# Tuning a nanobody against a Budviciaceae glucosamidase-like protein

The target is a mannosyl-glycoprotein endo-beta-N-acetylglucosamidase-like domain-containing protein from Budviciaceae, possibly just one domain of it.

Target sequence: MLVMSIGFSSAWASTGTMNHQEYSLNDKLESLPDLRKYPSGTQRKKAFLNAVVPIIDKQNALIRQDREWLLRKRLSQAWSSKEIARLQQICSNYRMQCSSNPEKVKWTELLKRVDTLPTHLVVAQAAAESGWGTSKLAQVNNNLFGMRCGSKTCGEPGNIKGYSAYDTVDDSVRAYMLNMNSHGAYGKLRESRAELRSQGDTVTADHLVNKLGRYSERGASYSRFLQRVLDNNEHLIIQAQNDVETASIRDEF

Starting nanobody: QVQLQESGGGLVQAGGSLRLSCTASGRTDEVAKMGWFRQAPGKDREFVAAINLIDGSTDNAGSVKGRFTISRDNAKNTVYLQMNSLKPEDTAVYYCAASEGVSVFPLGEYDYWGQGTQVTVSS

The site combines helical residues, including Arg36, Lys45, Glu129, Lys136 and Phe225, with loop residues such as Trp132 and Tyr163. Numbering runs sequentially along each chain, not by an antibody scheme.

All structures, and all verdicts on binding, are computed rather than measured. Each step changes the binder and is compared with the reference, the best design so far.

## Step 1: Ser103→Ile

Problem: In the binder's CDR3 loop, Ser103 hydrogen-bonds backbone to backbone with target Glu129 and rests against Leu137. Is Ser103→Ile likely to gain or lose affinity?

Solution: Likely neither, so the reference stays. Isoleucine keeps the backbone bond, which needs no particular side chain. The Leu137 contact goes, as does binder Val102's bond to Glu129.

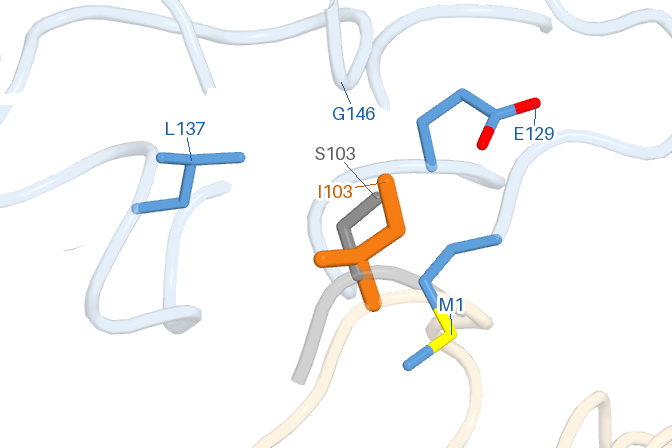
Ser103→Ile near target Glu129, Leu137 and Gly146, with the old side chain gray, the new one orange and target residues blue. Here and below, any dashes link polar atoms that lie close in one sampled model; only those that persist from model to model count as bonds in the text.

## Step 2: Glu30→Leu/Gly101→Leu/Gly108→Ala

Problem: Glu30 in CDR1 forms a salt bridge with target Lys45, hydrogen-bonds to Asn232 and Asn233, and contacts Val229. In CDR3, Gly101 skims target residues 128–131 and Gly108 has no lasting contact. Is this variant's predicted binding stronger or weaker?

Solution: Much weaker, with no reliable pose. Leucine cannot reproduce Glu30's polar bonds and may be too large at 101, but the effects cannot be separated.

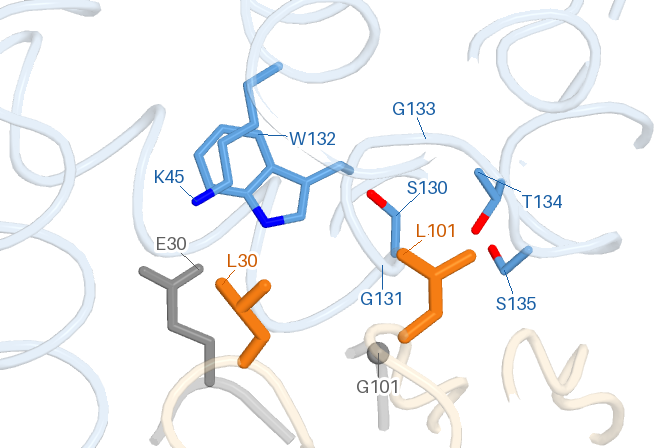
Gly101→Leu and Glu30→Leu overlaid on the earlier pose, with target Lys45 and residues 130–135.

## Step 3: Glu109→Asp

Problem: Glu109 in CDR3 lies against target Lys136 and hydrogen-bonds to its backbone. Should I worry that Glu109→Asp might wreck binding?

Solution: No, it is predicted to enhance it, and Asp109 enters the reference. It keeps both interactions and adds contact with target Ser135, although binder Ala32 eases off Phe225. The shorter acid may fit this surface more closely.

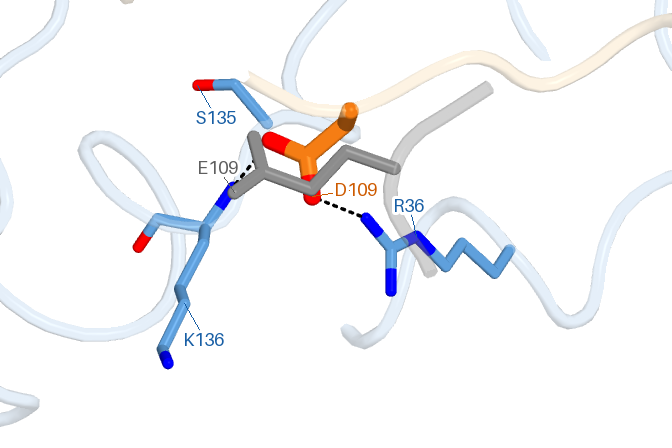
Glu109→Asp beside target Arg36, Ser135 and Lys136.

## Step 4: Glu100→Ile

Problem: Glu100 in CDR3 leans on target Trp132. Can the Glu100→Ile variant out-bind the reference?

Solution: No, it is predicted to fall far short, and no dependable pose emerges. A hydrophobic residue might seem suited to tryptophan, but isoleucine branches right beside the backbone, which may crowd the loop.

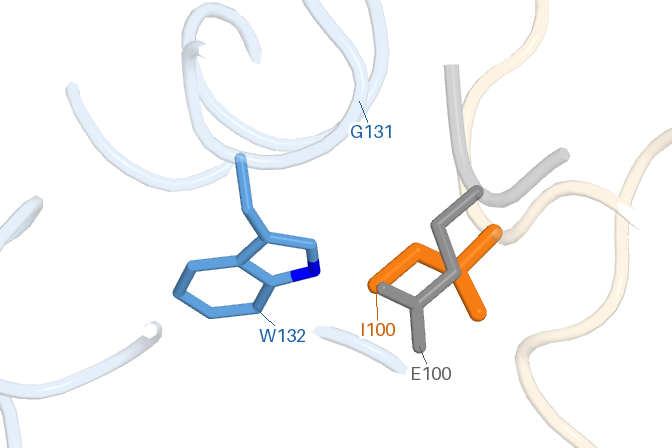
Glu100→Ile beside target Gly131 and Trp132.

## Step 5: Ala32→Gly/Asp55→Ser/Asp111→Asn

Problem: Ala32 in CDR1 grazes target Ala128 and Phe225, Asp55 in CDR2 contacts Arg218, and Asp111 in CDR3 brushes Arg36 and Thr134. What is the expected effect of these changes?

Solution: They are expected to diminish binding. The pose shifts, Asn111 meets target Ser40, and binder Ile54 and Val102 lose backbone bonds. Removing acids near target arginines may contribute, though no change is isolated.

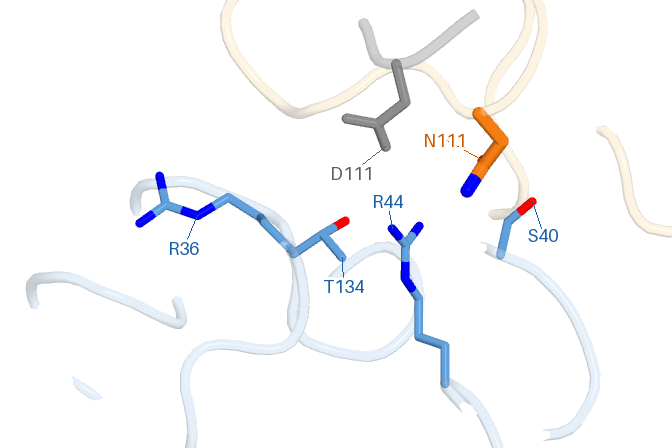
Asp111→Asn among target Arg36, Ser40, Arg44 and Thr134.

## Step 6: Ile54→Leu/Glu100→Lys/Tyr112→Trp

Problem: Ile54 in CDR2 nestles against target Ala128, Tyr222 and Phe225, with backbone bonds to Ser221 and Tyr222. Glu100 touches target Trp132, and Tyr112 in CDR3 hydrogen-bonds to Ser40. Is this variant likely to gain or lose affinity?

Solution: Likely to lose a great deal, and its placement is uncertain. Altered shape at 54, reversed charge at 100 and the missing hydroxyl at 112 are all plausible causes.

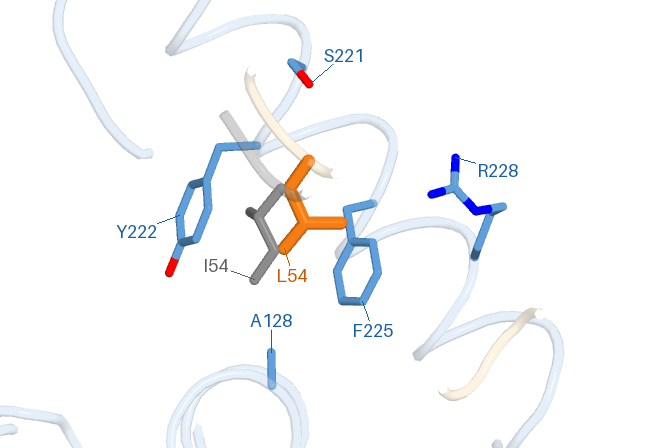
Ile54→Leu overlaid on the earlier pose, near target Ser221, Tyr222 and Phe225.

## Step 7: Ser103→Ile

Problem: With Asp109 in place, binder Ser103 hydrogen-bonds to target Glu129's backbone through both its backbone and its side chain. Is predicted binding stronger or weaker with Ser103→Ile?

Solution: Neither; it is about equal, and serine stays. Ile103 keeps the backbone bond and reaches target Gly146 and Tyr163, but binder Val104 leaves Tyr163. Gains and losses may cancel.

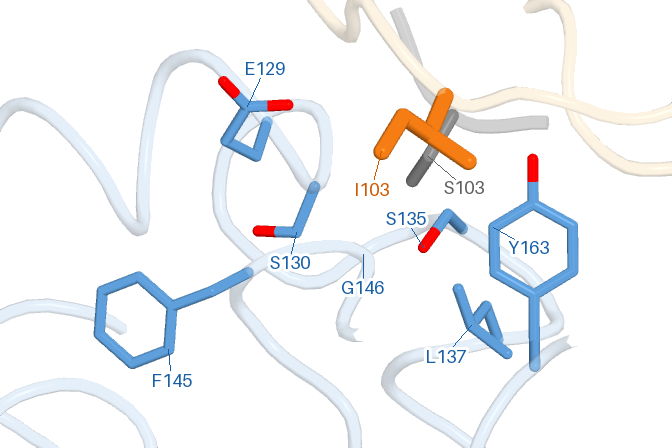
Ser103→Ile with target Glu129, Leu137, Gly146 and Tyr163.

## Step 8: Val102→Ile

Problem: Val102 in CDR3 pairs its backbone with target Ala128 and Glu129 and sits against Glu129. Might Val102→Ile wreck binding?

Solution: No, it is expected to improve it, and Ile102 is carried forward. The same contacts persist. Elsewhere, binder Asp29 and Ala32 settle against target Arg228 and Phe225, while Ile54 loses backbone bonds. The extra carbon may fill space better, but the contacts offer no clear explanation.

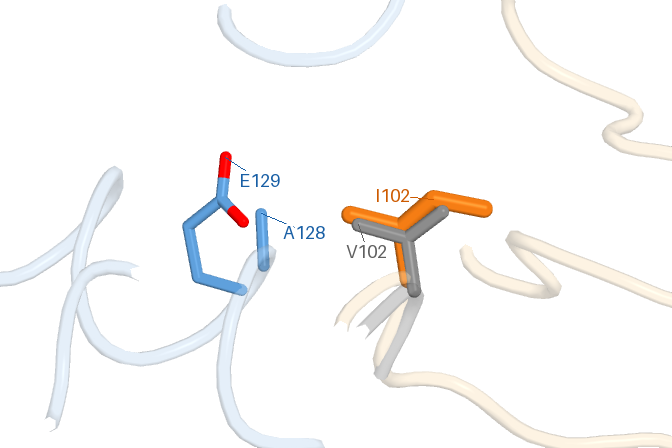
Val102→Ile beside target Ala128 and Glu129.

## Step 9: Asp55→Pro

Problem: Binder Asp55 forms a salt bridge with target Arg218. Can the Asp55→Pro variant out-bind the reference?

Solution: No, the prediction is a tie, so aspartate remains. Proline still touches Arg218, and binder Ile102 gains contact with Ala128 and Tyr222. The salt bridge appears dispensable here.

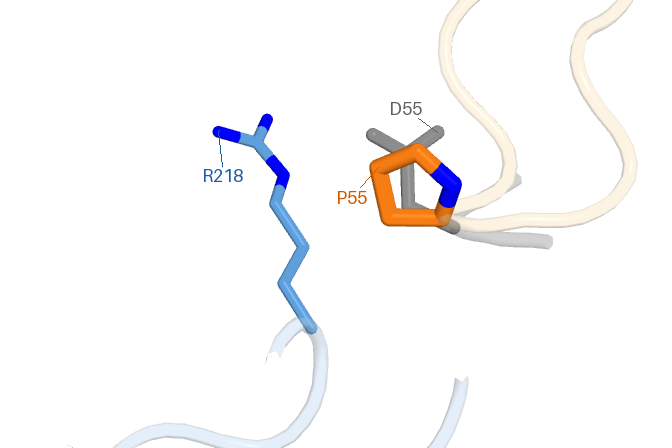
Asp55→Pro beside target Arg218.

## Step 10: Asp55→Glu/Ile102→Tyr/Ser103→Tyr

Problem: Binder Asp55 pairs with target Arg218, while Ile102 and Ser103 hold the backbone at Ala128 and Glu129. What is the expected effect of these changes?

Solution: They are expected to diminish binding sharply. The pose moves, Glu55 loses Arg218, and both backbone bonds to Glu129 disappear, although Tyr103 touches Glu129 and Gly146. The adjacent aromatic rings may be too bulky for close backbone pairing.

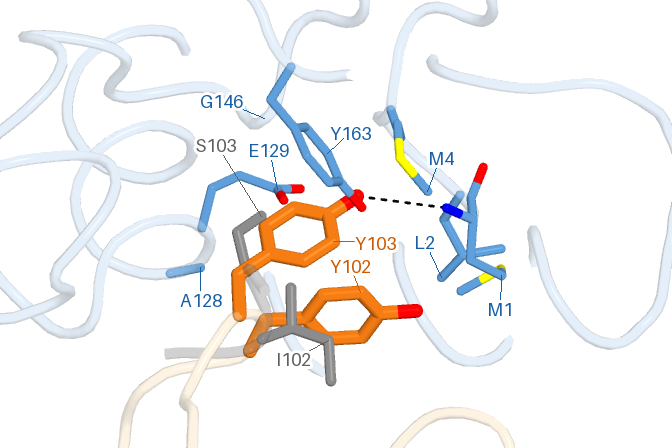
Ser103→Tyr and Ile102→Tyr near target Ala128, Glu129, Gly146 and Tyr163.

## Step 11: Gly101→Ala

Problem: Binder Gly101 only skims the target from Ala128 to Gly131. Is Gly101→Ala likely to gain or lose affinity?

Solution: Likely to gain, and Ala101 joins the reference. Its methyl group meets target Ser130, binder Ile102 contacts Ala128, and Ile54 regains its bond to Ser221. Alanine probably fills a small gap and may steady the loop.

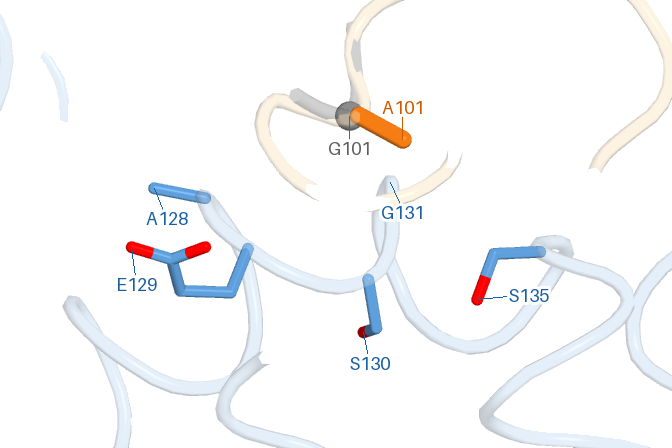
Gly101→Ala beside target residues 128–131 and Ser135.

## Step 12: Val31→Leu/Ser103→Ile/Leu107→Glu

Problem: Val31 in CDR1 grazes target Phe225, Ser103 bonds to Glu129, and Leu107 in CDR3 has no lasting contact. Is this variant's predicted binding stronger or weaker?

Solution: Stronger, and all three changes are kept. Ile103 retains the backbone bond and contacts target Leu137 and Tyr163, while binder Phe105 gains Ile160 and Tyr163. Leu31 and Glu107 only brush target Phe225 and Lys136, respectively. Better hydrophobic packing may help, but Ser103→Ile alone tied on earlier references, so credit belongs to the combination.

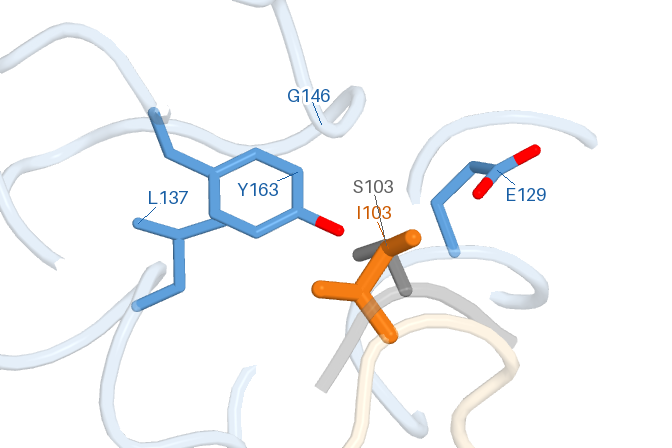
Ser103→Ile among target Glu129, Leu137, Gly146 and Tyr163.

## Step 13: Phe105→Thr

Problem: Phe105 in CDR3 lies against target Lys136, Ile160 and Tyr163. Should I fear that Phe105→Thr will wreck binding?

Solution: No, predicted binding holds about level, and the reference stands. Threonine loses Tyr163 but still reaches Lys136 and Ile160, suggesting the ring is unnecessary.

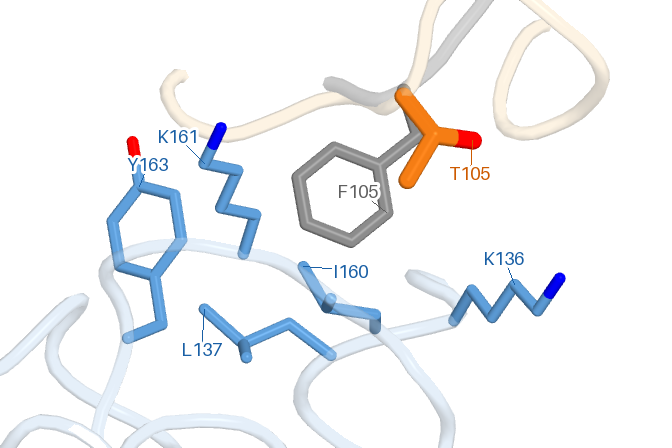
Phe105→Thr near target Lys136, Ile160 and Tyr163.

## Step 14: Asp55→Pro/Gly108→Leu/Asp109→Asn

Problem: Binder Asp55 touches target Arg218. The backbones of Gly108 and Asp109 hydrogen-bond to target Arg36, and Asp109 also engages Ser135 and Lys136. Can this variant out-bind the reference?

Solution: No, it is predicted to fall far short, without a credible pose. Proline at 55 was tolerated earlier, so suspicion falls on bulk at 108 or the lost charge at 109, beside positive target residues.

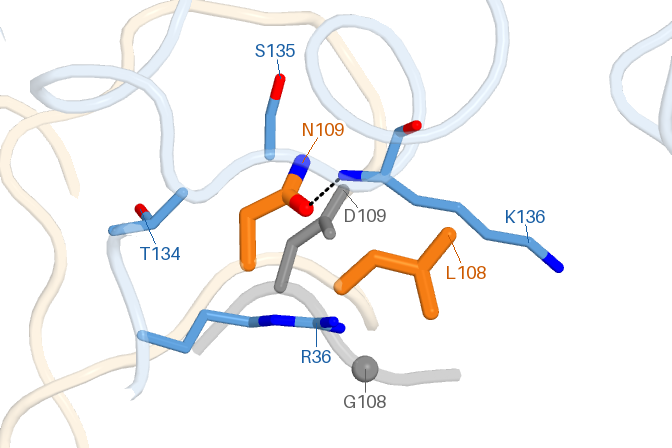
Asp109→Asn and Gly108→Leu near target Arg36, Ser135 and Lys136.

## Step 15: Asn52→Ser

Problem: Asn52 in CDR2 makes no persistent target contact. What is the expected effect of Asn52→Ser?

Solution: Essentially none is expected, and asparagine stays. Serine also remains clear of the target, which probably explains the tie.

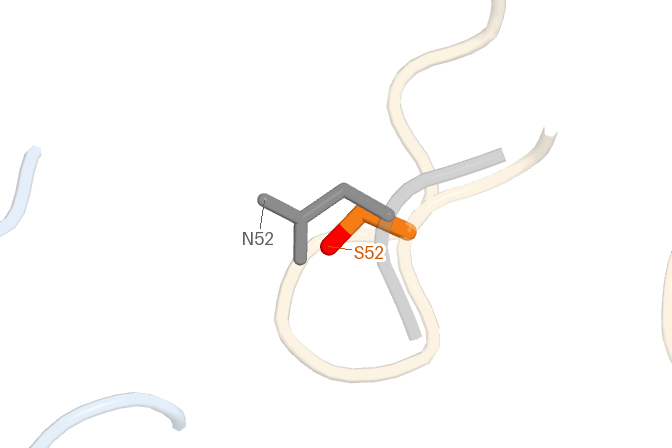
Asn52→Ser, with no target residue close enough to draw.

## Step 16: Phe105→Thr/Pro106→Ala/Gly108→Ser

Problem: In CDR3, Phe105 contacts target Lys136, Ile160 and Tyr163, Pro106 has no stable partner, and Gly108's backbone bonds to Arg36. Is this variant likely to gain or lose affinity?

Solution: Likely to gain, and it becomes the reference. Thr105 meets target Ile160 and Tyr163, and Ala106 meets Lys136. Ser108 only grazes Arg36 and Lys136, and binder Asp111 loses a salt bridge to Arg36. Since Phe105→Thr alone tied, the gain probably involves 106 or 108, perhaps because removing proline lets the loop resettle.

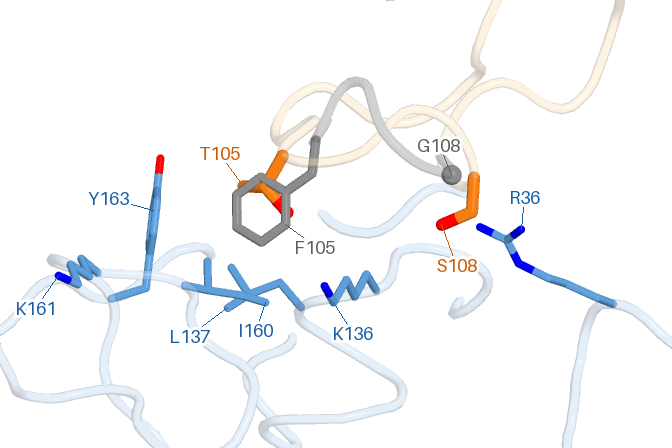
Phe105→Thr and Gly108→Ser near target Arg36, Lys136, Ile160 and Tyr163.

## Step 17: Glu100→Leu

Problem: Binder Glu100 still rests on target Trp132. Is predicted binding stronger or weaker with Glu100→Leu?

Solution: Neither; it is about equal, so glutamate stays. Leucine preserves the Trp132 contact, suggesting charge is not essential. Unlike isoleucine in step 4, it branches farther from the backbone, though the surrounding loop has also changed since then.

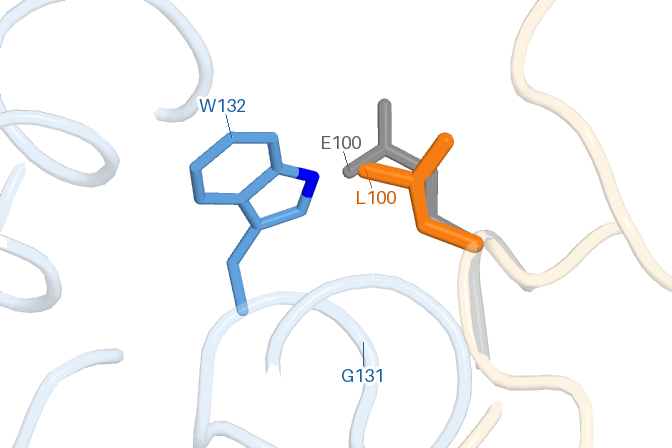
Glu100→Leu beside target Gly131 and Trp132.

## What does this target want from a binder?

The best design is that of step 16, predicted to bind far better than the start, with a confidently modelled interface. It carries Val31→Leu/Gly101→Ala/Val102→Ile/Ser103→Ile/Phe105→Thr/Pro106→Ala/Leu107→Glu/Gly108→Ser/Glu109→Asp.

Final nanobody: QVQLQESGGGLVQAGGSLRLSCTASGRTDELAKMGWFRQAPGKDREFVAAINLIDGSTDNAGSVKGRFTISRDNAKNTVYLQMNSLKPEDTAVYYCAASEAIIVTAESDYDYWGQGTQVTVSS

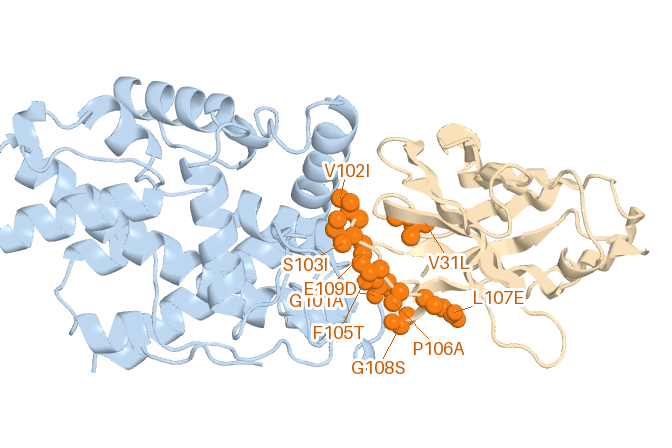
The final complex, with the target pale blue, the binder pale orange and side chains that differ from the start as orange spheres.

The predictions favor a CDR3 that pairs its backbone with target Ala128 and Glu129 through positions 102 and 103, both isoleucine in the best design. They favor alanine at 101 against target Ser130 and a short acid at 109 beside Arg36, Ser135 and Lys136. Glutamate or leucine at 100 can cover target Trp132, and modest side chains at 105 and 106 suffice against Ile160, Tyr163 and Lys136.

Around this core, the best design keeps binder Glu30 on target Lys45, Asn232 and Asn233, Asp29 on Arg228, Ile54 on Phe225, Asp111 on Arg44 and Tyr112 on Ser40. None of these was tested alone.

The predictions argue against isoleucine at 100. Less certainly, because these changes came in groups, they discourage leucine at 101 or 108, paired tyrosines at 102 and 103, and removing the acids at 30, 109 or 111.